A nanobody against a DUF1398 family protein

The starting design is a 125-residue nanobody set against a DUF1398 family protein from Enterobacteriaceae. Every structure and every effect on binding described here comes from computer prediction, not from experiment.

Target sequence: MEFNEMIHGLFQQVRSKSNFFRFLTDLKHNNVSYYIYFVATGNVKIVTKADTYISMKSHRGLIKINAHASSGLAQIAAKRHFTGITEFDQYCQELARAGVFKWVVDIEDETRHYWSKDNTLLHTENFIKPT

Starting nanobody: EVQLLESGGGLVQPGGSLRLSCAASGRTSSIKAIGWFRQAPGKGREFVATIILIFNLAYYGDSVKGRFTISRDNSKNTAYLQMNSLRAEDTAVYYCAAIVRLNVEIDDEEEYDYWGQGTQVTVSS

Folding the sequences together gives this model.
Amino acid sequence: MEFNEMIHGLFQQVRSKSNFFRFLTDLKHNNVSYYIYFVATGNVKIVTKADTYISMKSHRGLIKINAHASSGLAQIAAKRHFTGITEFDQYCQELARAGVFKWVVDIEDETRHYWSKDNTLLHTENFIKPT
Amino acid sequence: EVQLLESGGGLVQPGGSLRLSCAASGRTSSIKAIGWFRQAPGKGREFVATIILIFNLAYYGDSVKGRFTISRDNSKNTAYLQMNSLRAEDTAVYYCAAIVRLNVEIDDEEEYDYWGQGTQVTVSS
Repeated sequence: MEFNEMIHGLFQQVRSKSNFFRFLTDLKHNNVSYYIYFVATGNVKIVTKADTYISMKSHRGLIKINAHASSGLAQIAAKRHFTGITEFDQYCQELARAGVFKWVVDIEDETRHYWSKDNTLLHTENFIKPT
Repeated sequence: EVQLLESGGGLVQPGGSLRLSCAASGRTSSIKAIGWFRQAPGKGREFVATIILIFNLAYYGDSVKGRFTISRDNSKNTAYLQMNSLRAEDTAVYYCAAIVRLNVEIDDEEEYDYWGQGTQVTVSS
């Protein structure tokens, strides 16, 4: 199971939504607590319930995070992507303009939390479960 | 102590395929991830792919994403790198490597505790 495909698949392909929930189930069985996507770099950190981690560097080009964070713009960026208007690369660009430094997927709660660089929570969303 | 042995290298035409194997022996129960790195002549070592055994999760370098597939056999002692749509720039010595620790950056070669001797892959028309 490919991590990059699973992250992108949730936002871009209906078939990938079923694979994404299967991916979350596998992570839960392996004691993963949450994972973090860092918007500026594309880096990922997977954290276990024991507070151990594995991290992965992206070699994607850097995206500058706006110093001014906006909850409204973060919500709009997520809504646009979630409803199919933007692809993943544009989603990341819009999140960066909104001042989103990272988003965190909570495995148990099946939620995504969007954070500014100074750790202000900008937006929270629940995953759309496949029908 | 972990020992790693690569096999499956060779000469192939552009657009062709190869499958590399990495057989692990010794204290294999300690292995958290098995990865592949490659080194072209005169270049530094480049991250190719890693399978994170404890999460059953594959991670790929950008230059090989969509063309290469990393997998393991159920015994967890052997990892495979399926290389498809090969290009001249894929020509390199391919090294298998293993991590036996947590709290690591999986694509950083300095995190890998054990290394194989390498197998040559040559893509030439």

Residues are numbered sequentially along each chain, without an antibody numbering scheme. The binder's CDR2 loop places Phe55 among the target's Asn30, Val32, Ile46, Thr48 and Ile54, and Leu57 against the target's Phe3 and Phe23. Its CDR3 runs alongside the target strand from Thr52 to Met56, pairing backbone to backbone with Tyr53 and Ser55, and continues to Lys57. Each trial mutates the current lead, which at first is this design.

Trial 1 is F55W, in CDR2. The binder's Phe55 rests between the target's helix around Asn30 and the strand residues Ile46, Thr48 and Ile54. Predicted affinity is higher, and the variant becomes the current lead. Trp55 keeps the old contacts and also reaches the target's Leu27, although the binder's own Ile54 slips off the target. The larger ring probably fills this mostly hydrophobic pocket more completely.

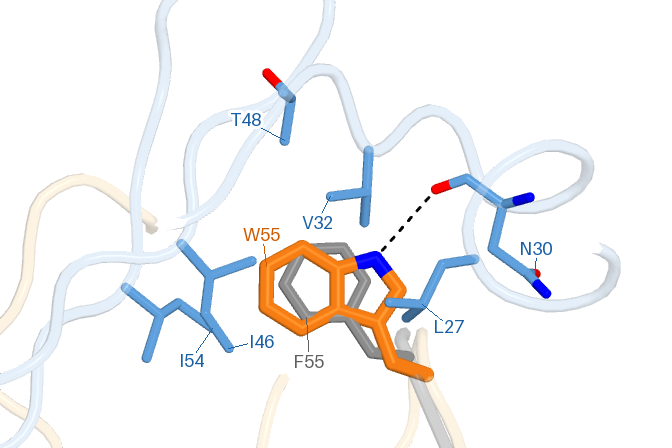
F55W with the target's Leu27, Asn30, Val32, Ile46, Thr48 and Ile54, showing the old side chain in gray, the new one in orange and target residues in blue. Throughout, dashed lines are the polar contacts of just the one model drawn; a bond that most other predictions lack is treated as absent in the text.

Trial 2, N103I, changes a CDR3 asparagine that lies against the target's Thr52 and Tyr53 and hydrogen-bonds to the Tyr53 backbone through both its main chain and its side chain. Predicted affinity is far lower, with no reliable binding pose. Isoleucine cannot make the side-chain bond, which may help hold the paired strands together.

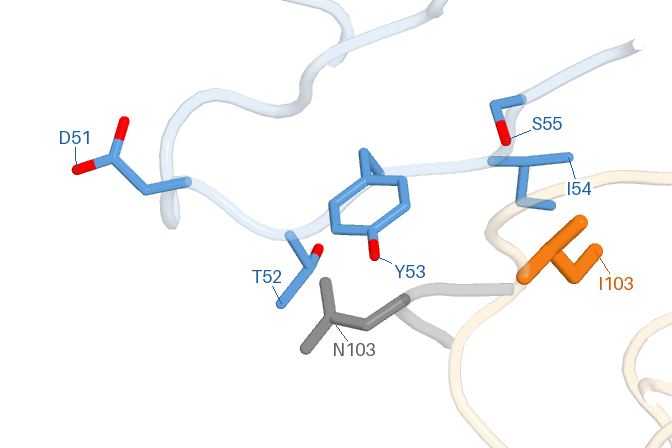
N103I laid onto the lead's pose, near the target's Thr52, Tyr53 and Ile54.

Trial 3 makes I52M, where the binder's CDR2 isoleucine touches the target's Ile54. The result is much lower predicted affinity and an uncertain placement. Both residues are hydrophobic, so shape may be the issue, with long, flexible methionine fitting less well than compact isoleucine.

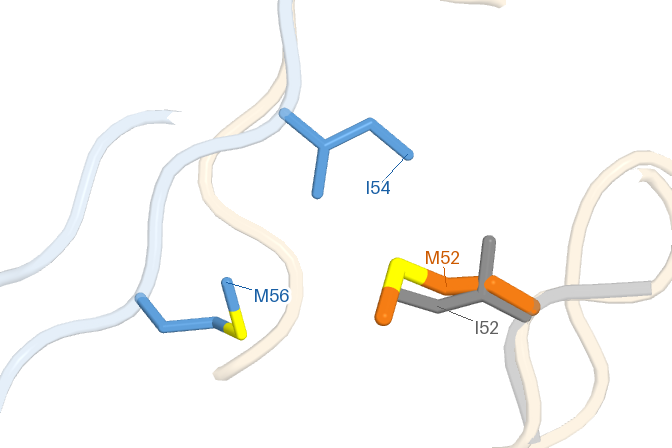
I52M beside the target's Ile54 and Met56.

In trial 4, L57Y replaces a CDR2 leucine that contacts the target's Met1 and Phe23 in the current lead. Predicted affinity falls steeply, and the complex is no longer modelled with confidence. A rigid ring with a polar tip may be too much for this greasy site.

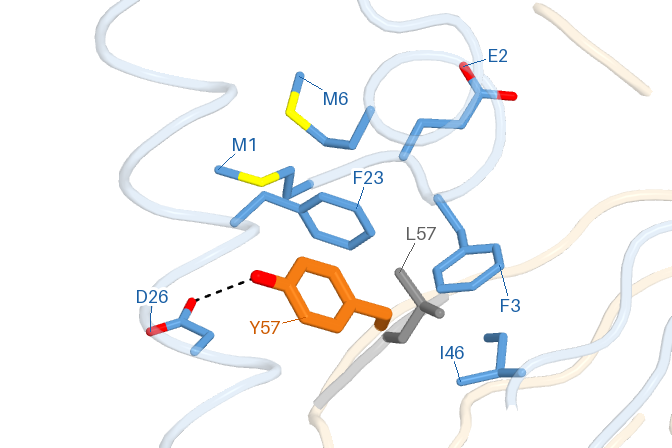
L57Y among the target's Met1, Phe3, Met6 and Phe23.

Trial 5 tests L102F, at a CDR3 leucine lying on the target's Thr52 and Ile54. The variant has higher predicted affinity and takes over as the current lead, carrying Trp55 and Phe102. The ring touches the same residues, while the binder's Ile106 loses touch with the target's Ile54. The contacts do not explain the gain, though a broad ring may cover the strand's face better.

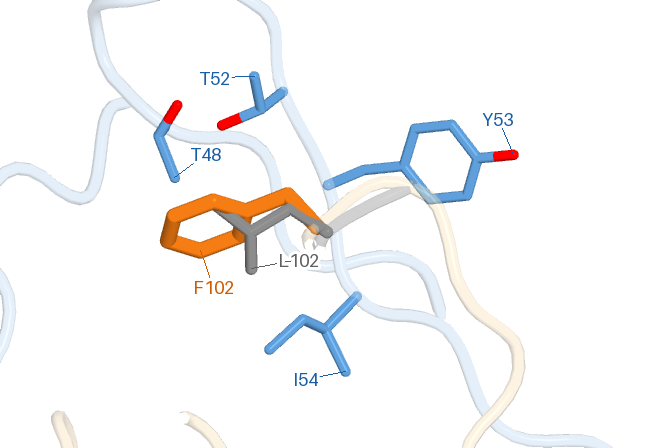
L102F with the target's Thr48, Thr52, Tyr53 and Ile54.

Trial 6 combines W55F and I106Y. The binder's Trp55 fills its pocket and, in this lead, hydrogen-bonds to the backbone of the target's Asn30. Ile106, in CDR3, touches the target's Met56 and pairs with the Ser55 backbone. Predicted affinity is far lower, and no convincing pose emerges. The starting design docked with Phe55, so suspicion falls on the bulky tyrosine, but the pair does not isolate it.

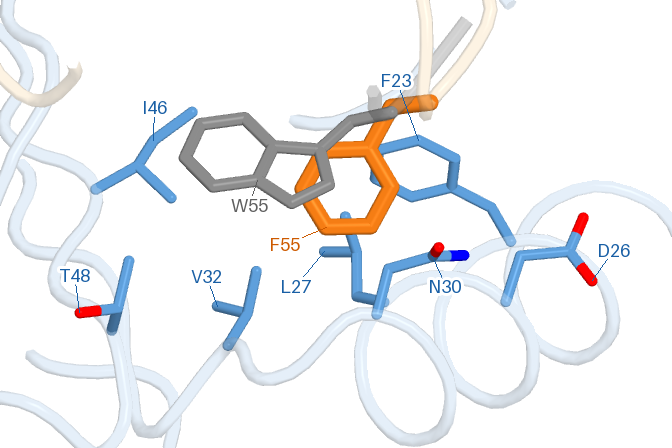
W55F laid onto the lead's pose, near the target's Leu27, Asn30, Val32 and Ile46.

Trial 7 pairs F102I with D107P, both in CDR3. Phe102 covers the target's Thr52 and Ile54, while Asp107 leans on the target's Lys57 and hydrogen-bonds to its backbone. The pair gives far lower predicted affinity and no dependable complex. Isoleucine removes the ring, and proline removes a polar side chain and constrains the loop, so either could be responsible.

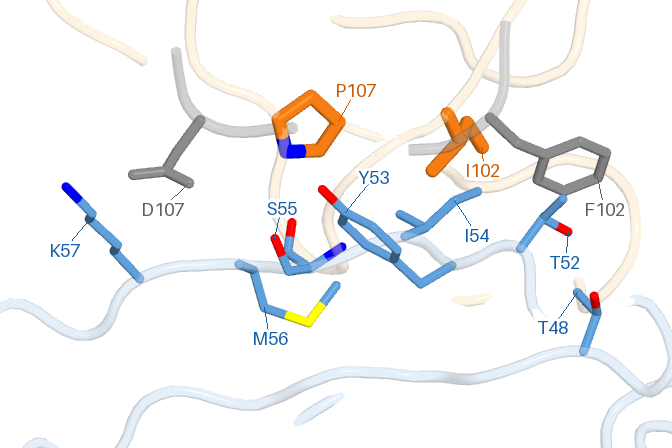
F102I and D107P laid onto the lead's pose, along the target from Thr52 to Lys57.

Trial 8 brings together Y59W and F102P. The binder's Tyr59, in CDR2, touches the target's Phe3 and Met56 and hydrogen-bonds to the Lys57 backbone, while Phe102 sits on the target strand. Predicted affinity drops sharply, leaving the pose unresolved. Tryptophan lacks the hydroxyl that probably makes that bond, and proline may distort CDR3, but their effects cannot be separated.

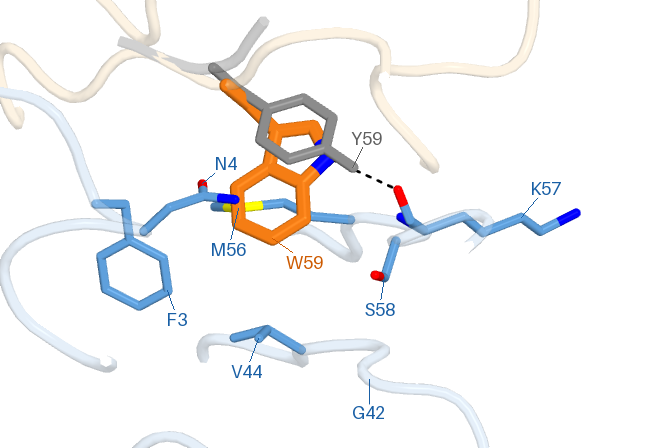
Y59W near the target's Phe3, Asn4, Met56 and Lys57.

Trial 9 is I106L, at the binder isoleucine that meets the target's Ser55 backbone and Met56. Predicted affinity is essentially unchanged, and the current lead stays. Leu106 keeps both contacts and adds the target's Ile54. The binder's Leu57 and Val104 also gain packing, but Val104 and Asp107 each give up a hydrogen bond. These gains and losses may roughly cancel.

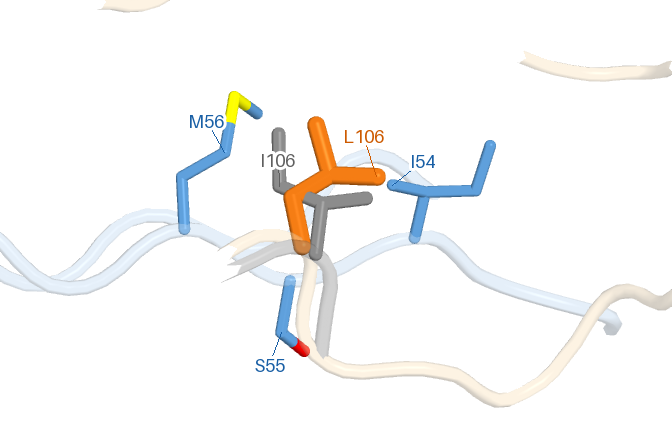
I106L beside the target's Ile54, Ser55 and Met56.

Trial 10 joins N103T and I106A, changing the binder residues that bond to the target's Tyr53 and rest on its Met56, respectively. Predicted affinity is much lower, with no trustworthy placement. Threonine may not reproduce asparagine's side-chain bond, and alanine offers Met56 little surface. Either loss could matter.

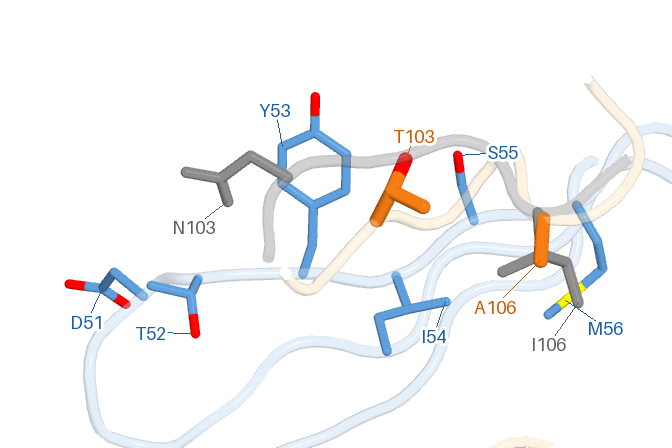
N103T and I106A laid onto the lead's pose, along the target from Thr52 to Met56.

Trial 11 makes I106H, again where the binder meets the target's Ser55 and Met56. A large fall in predicted affinity follows, and the pose becomes uncertain. Since leucine is tolerated, the site probably prefers an aliphatic side chain to a polar ring.

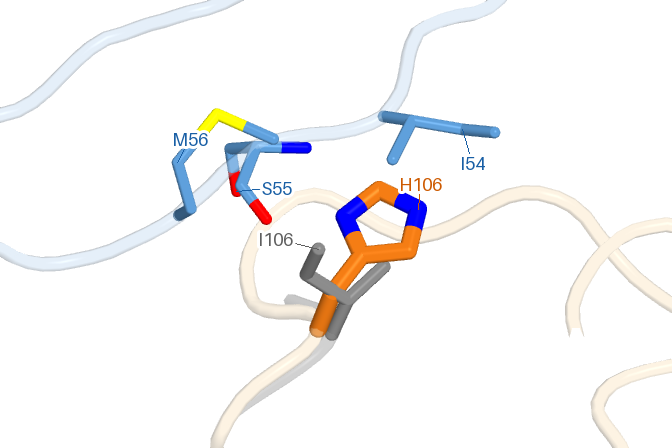
I106H laid onto the lead's pose, beside the target's Ile54, Ser55 and Met56.

Trial 12 combines A58I and I106T. The binder's Ala58, in CDR2, makes backbone hydrogen bonds with the target's Met1 and Phe3, and Ile106 lies against the target's Met56. Predicted affinity is far lower, without a credible pose. Isoleucine might crowd the backbone pairing, or threonine might be too small and polar for Met56.

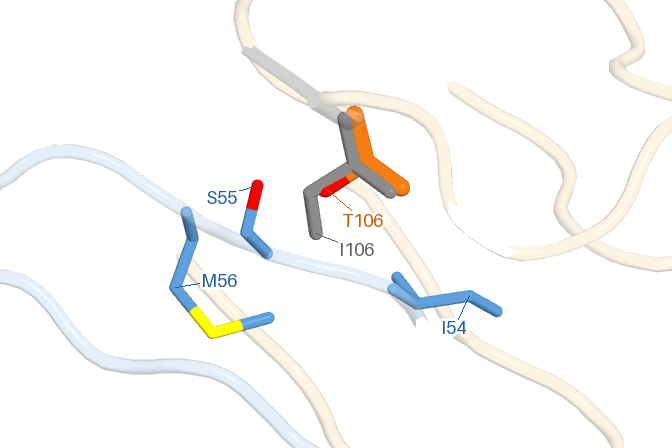
I106T laid onto the lead's pose, near the target's Ile54, Ser55 and Met56.

In trial 13, V104P alters a CDR3 valine whose backbone hydrogen-bonds to the target's Ser55. The variant has much lower predicted affinity and cannot be placed reliably. Proline has no backbone NH to donate and fits poorly within paired strands, which likely disrupts this stretch.

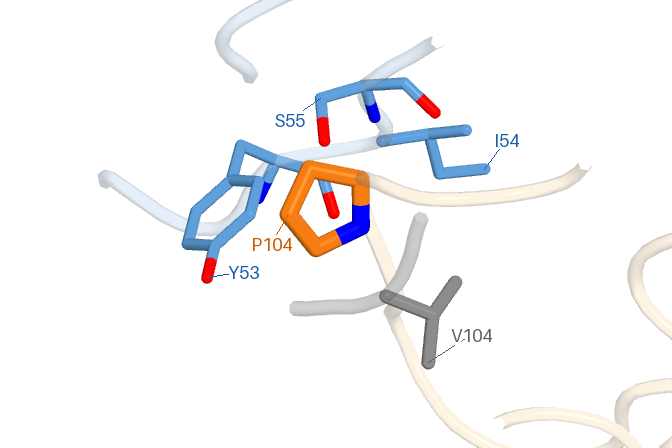
V104P laid onto the lead's pose, beside the target's Tyr53, Ile54 and Ser55.

Trial 14 tests L57V with F102V. The binder's Leu57 now nestles among the target's Met1, Phe3, Met6 and Phe23, and Phe102 lies over the target's Thr52 and Ile54. Predicted affinity plunges, and no clear pose remains. Both mutations shrink a hydrophobic side chain, plausibly leaving gaps, though the share of each is unknown.

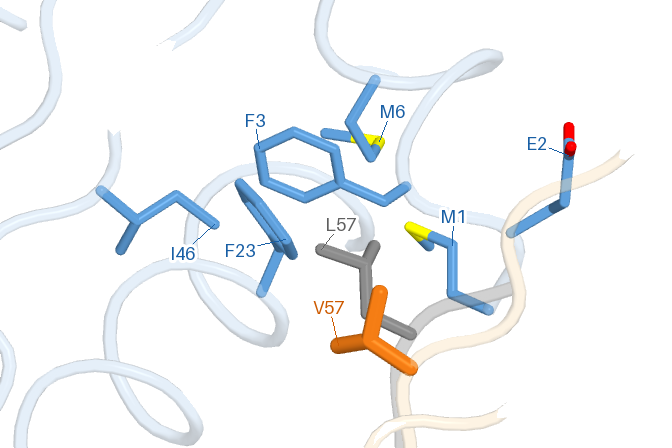
L57V among the target's Met1, Phe3, Met6 and Phe23.

Trial 15 pairs F102L with I106L, at the binder positions facing the target's Thr52 and Ile54, and its Ser55 and Met56, respectively. Predicted affinity is lower, so the current lead stands. Leu102 keeps the ring's partners, Leu106 adds the target's Ile54, and the same hydrogen bonds disappear as in trial 9. Because I106L alone is neutral, the decline points to the loss of Phe102, in agreement with trial 5.

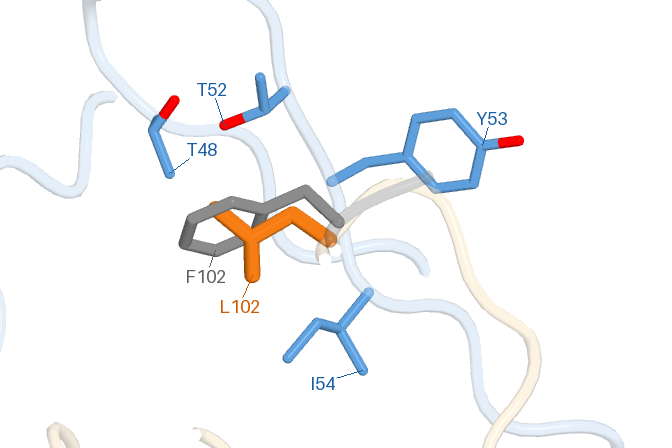
F102L with the target's Thr48, Thr52, Tyr53 and Ile54.

Trial 16 combines W55L and I106W. The binder's Trp55 spans the pocket from the target's Leu27 to Ile54, and Ile106 touches the target's Met56. Predicted affinity is far lower, and the docking is unreliable. Leucine may underfill the pocket, while tryptophan may overcrowd the site at Met56. Neither is tested alone.

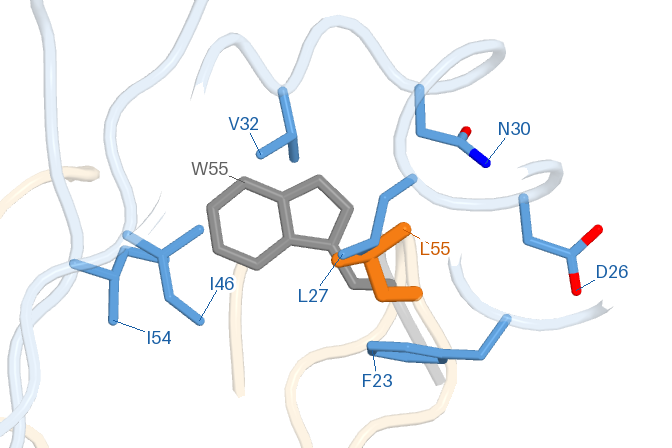
W55L laid onto the lead's pose, near the target's Leu27, Asn30, Val32 and Ile54.

Trial 17 makes D107N and E111D, both in CDR3. Asp107 touches the target's Lys57 and bonds to its backbone, whereas Glu111 has no consistent target contact. Predicted affinity is higher, and this variant becomes the current lead. Asn107 keeps the same contacts, so a negative charge seems unnecessary there, and Asp111 stays off the target. The binder's Val104 gains the target's Ile54, while Leu57 loses Met6 and Tyr59 loses Phe3. These shifts do not clearly explain the gain, and neither mutation can take sole credit.

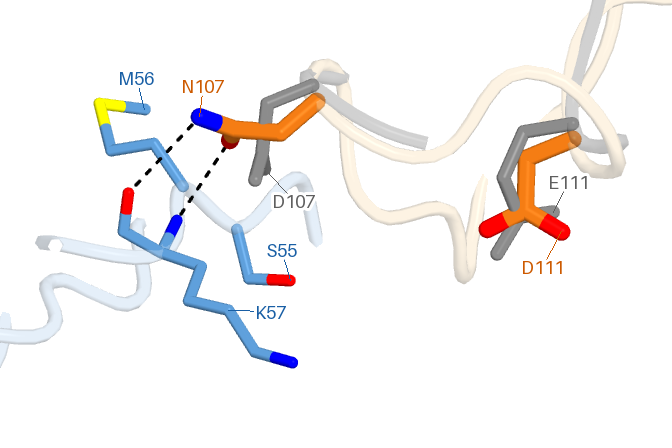
D107N and E111D, with the target's Ser55, Met56 and Lys57.

The best design overall is that of trial 17, carrying F55W, L102F, D107N and E111D. Its interface is modelled with confidence, and its predicted affinity is far higher than the starting design's.

Final nanobody: EVQLLESGGGLVQPGGSLRLSCAASGRTSSIKAIGWFRQAPGKGREFVATIILIWNLAYYGDSVKGRFTISRDNSKNTAYLQMNSLRAEDTAVYYCAAIVRFNVEINDEEDYDYWGQGTQVTVSS

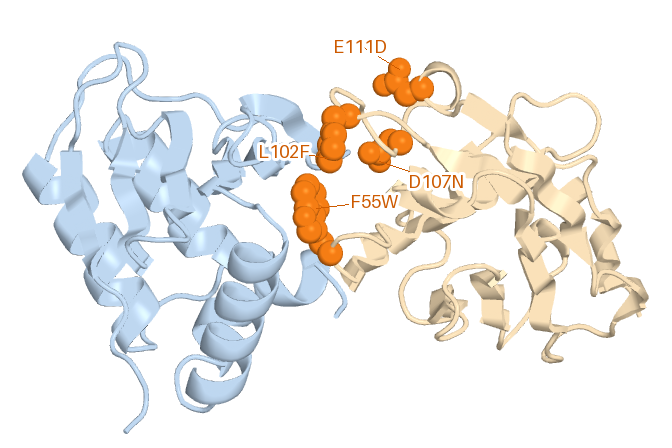
The whole final complex, with the target in pale blue, the binder in pale orange and the side chains that differ from the start as orange spheres.

For this target, the predictions favor aromatic bulk at binder positions 55 and 102: tryptophan in the pocket lined by the target's Leu27, Val32 and Ile46, and phenylalanine over its Thr52 and Ile54. They favor medium aliphatic side chains nearby, with isoleucine at 52, leucine at 57 against the target's Phe3 and Phe23, and isoleucine or leucine at 106 against its Met56.

The predictions also favor preserving the backbone pairing of binder residues 103, 104 and 106 with the target's Tyr53 and Ser55, and of Ala58 with its N-terminus. The binder's Asn103, Tyr59 and Asn107 supply side-chain hydrogen bonds to the target backbone, though the evidence is most direct for Asn103. The changes to avoid, by these predictions, are proline in the paired strand, isoleucine at 103, methionine at 52 and polar rings at 57 or 106. Shrinking the hydrophobic anchors also looks unfavorable, although that evidence comes mostly from paired mutations.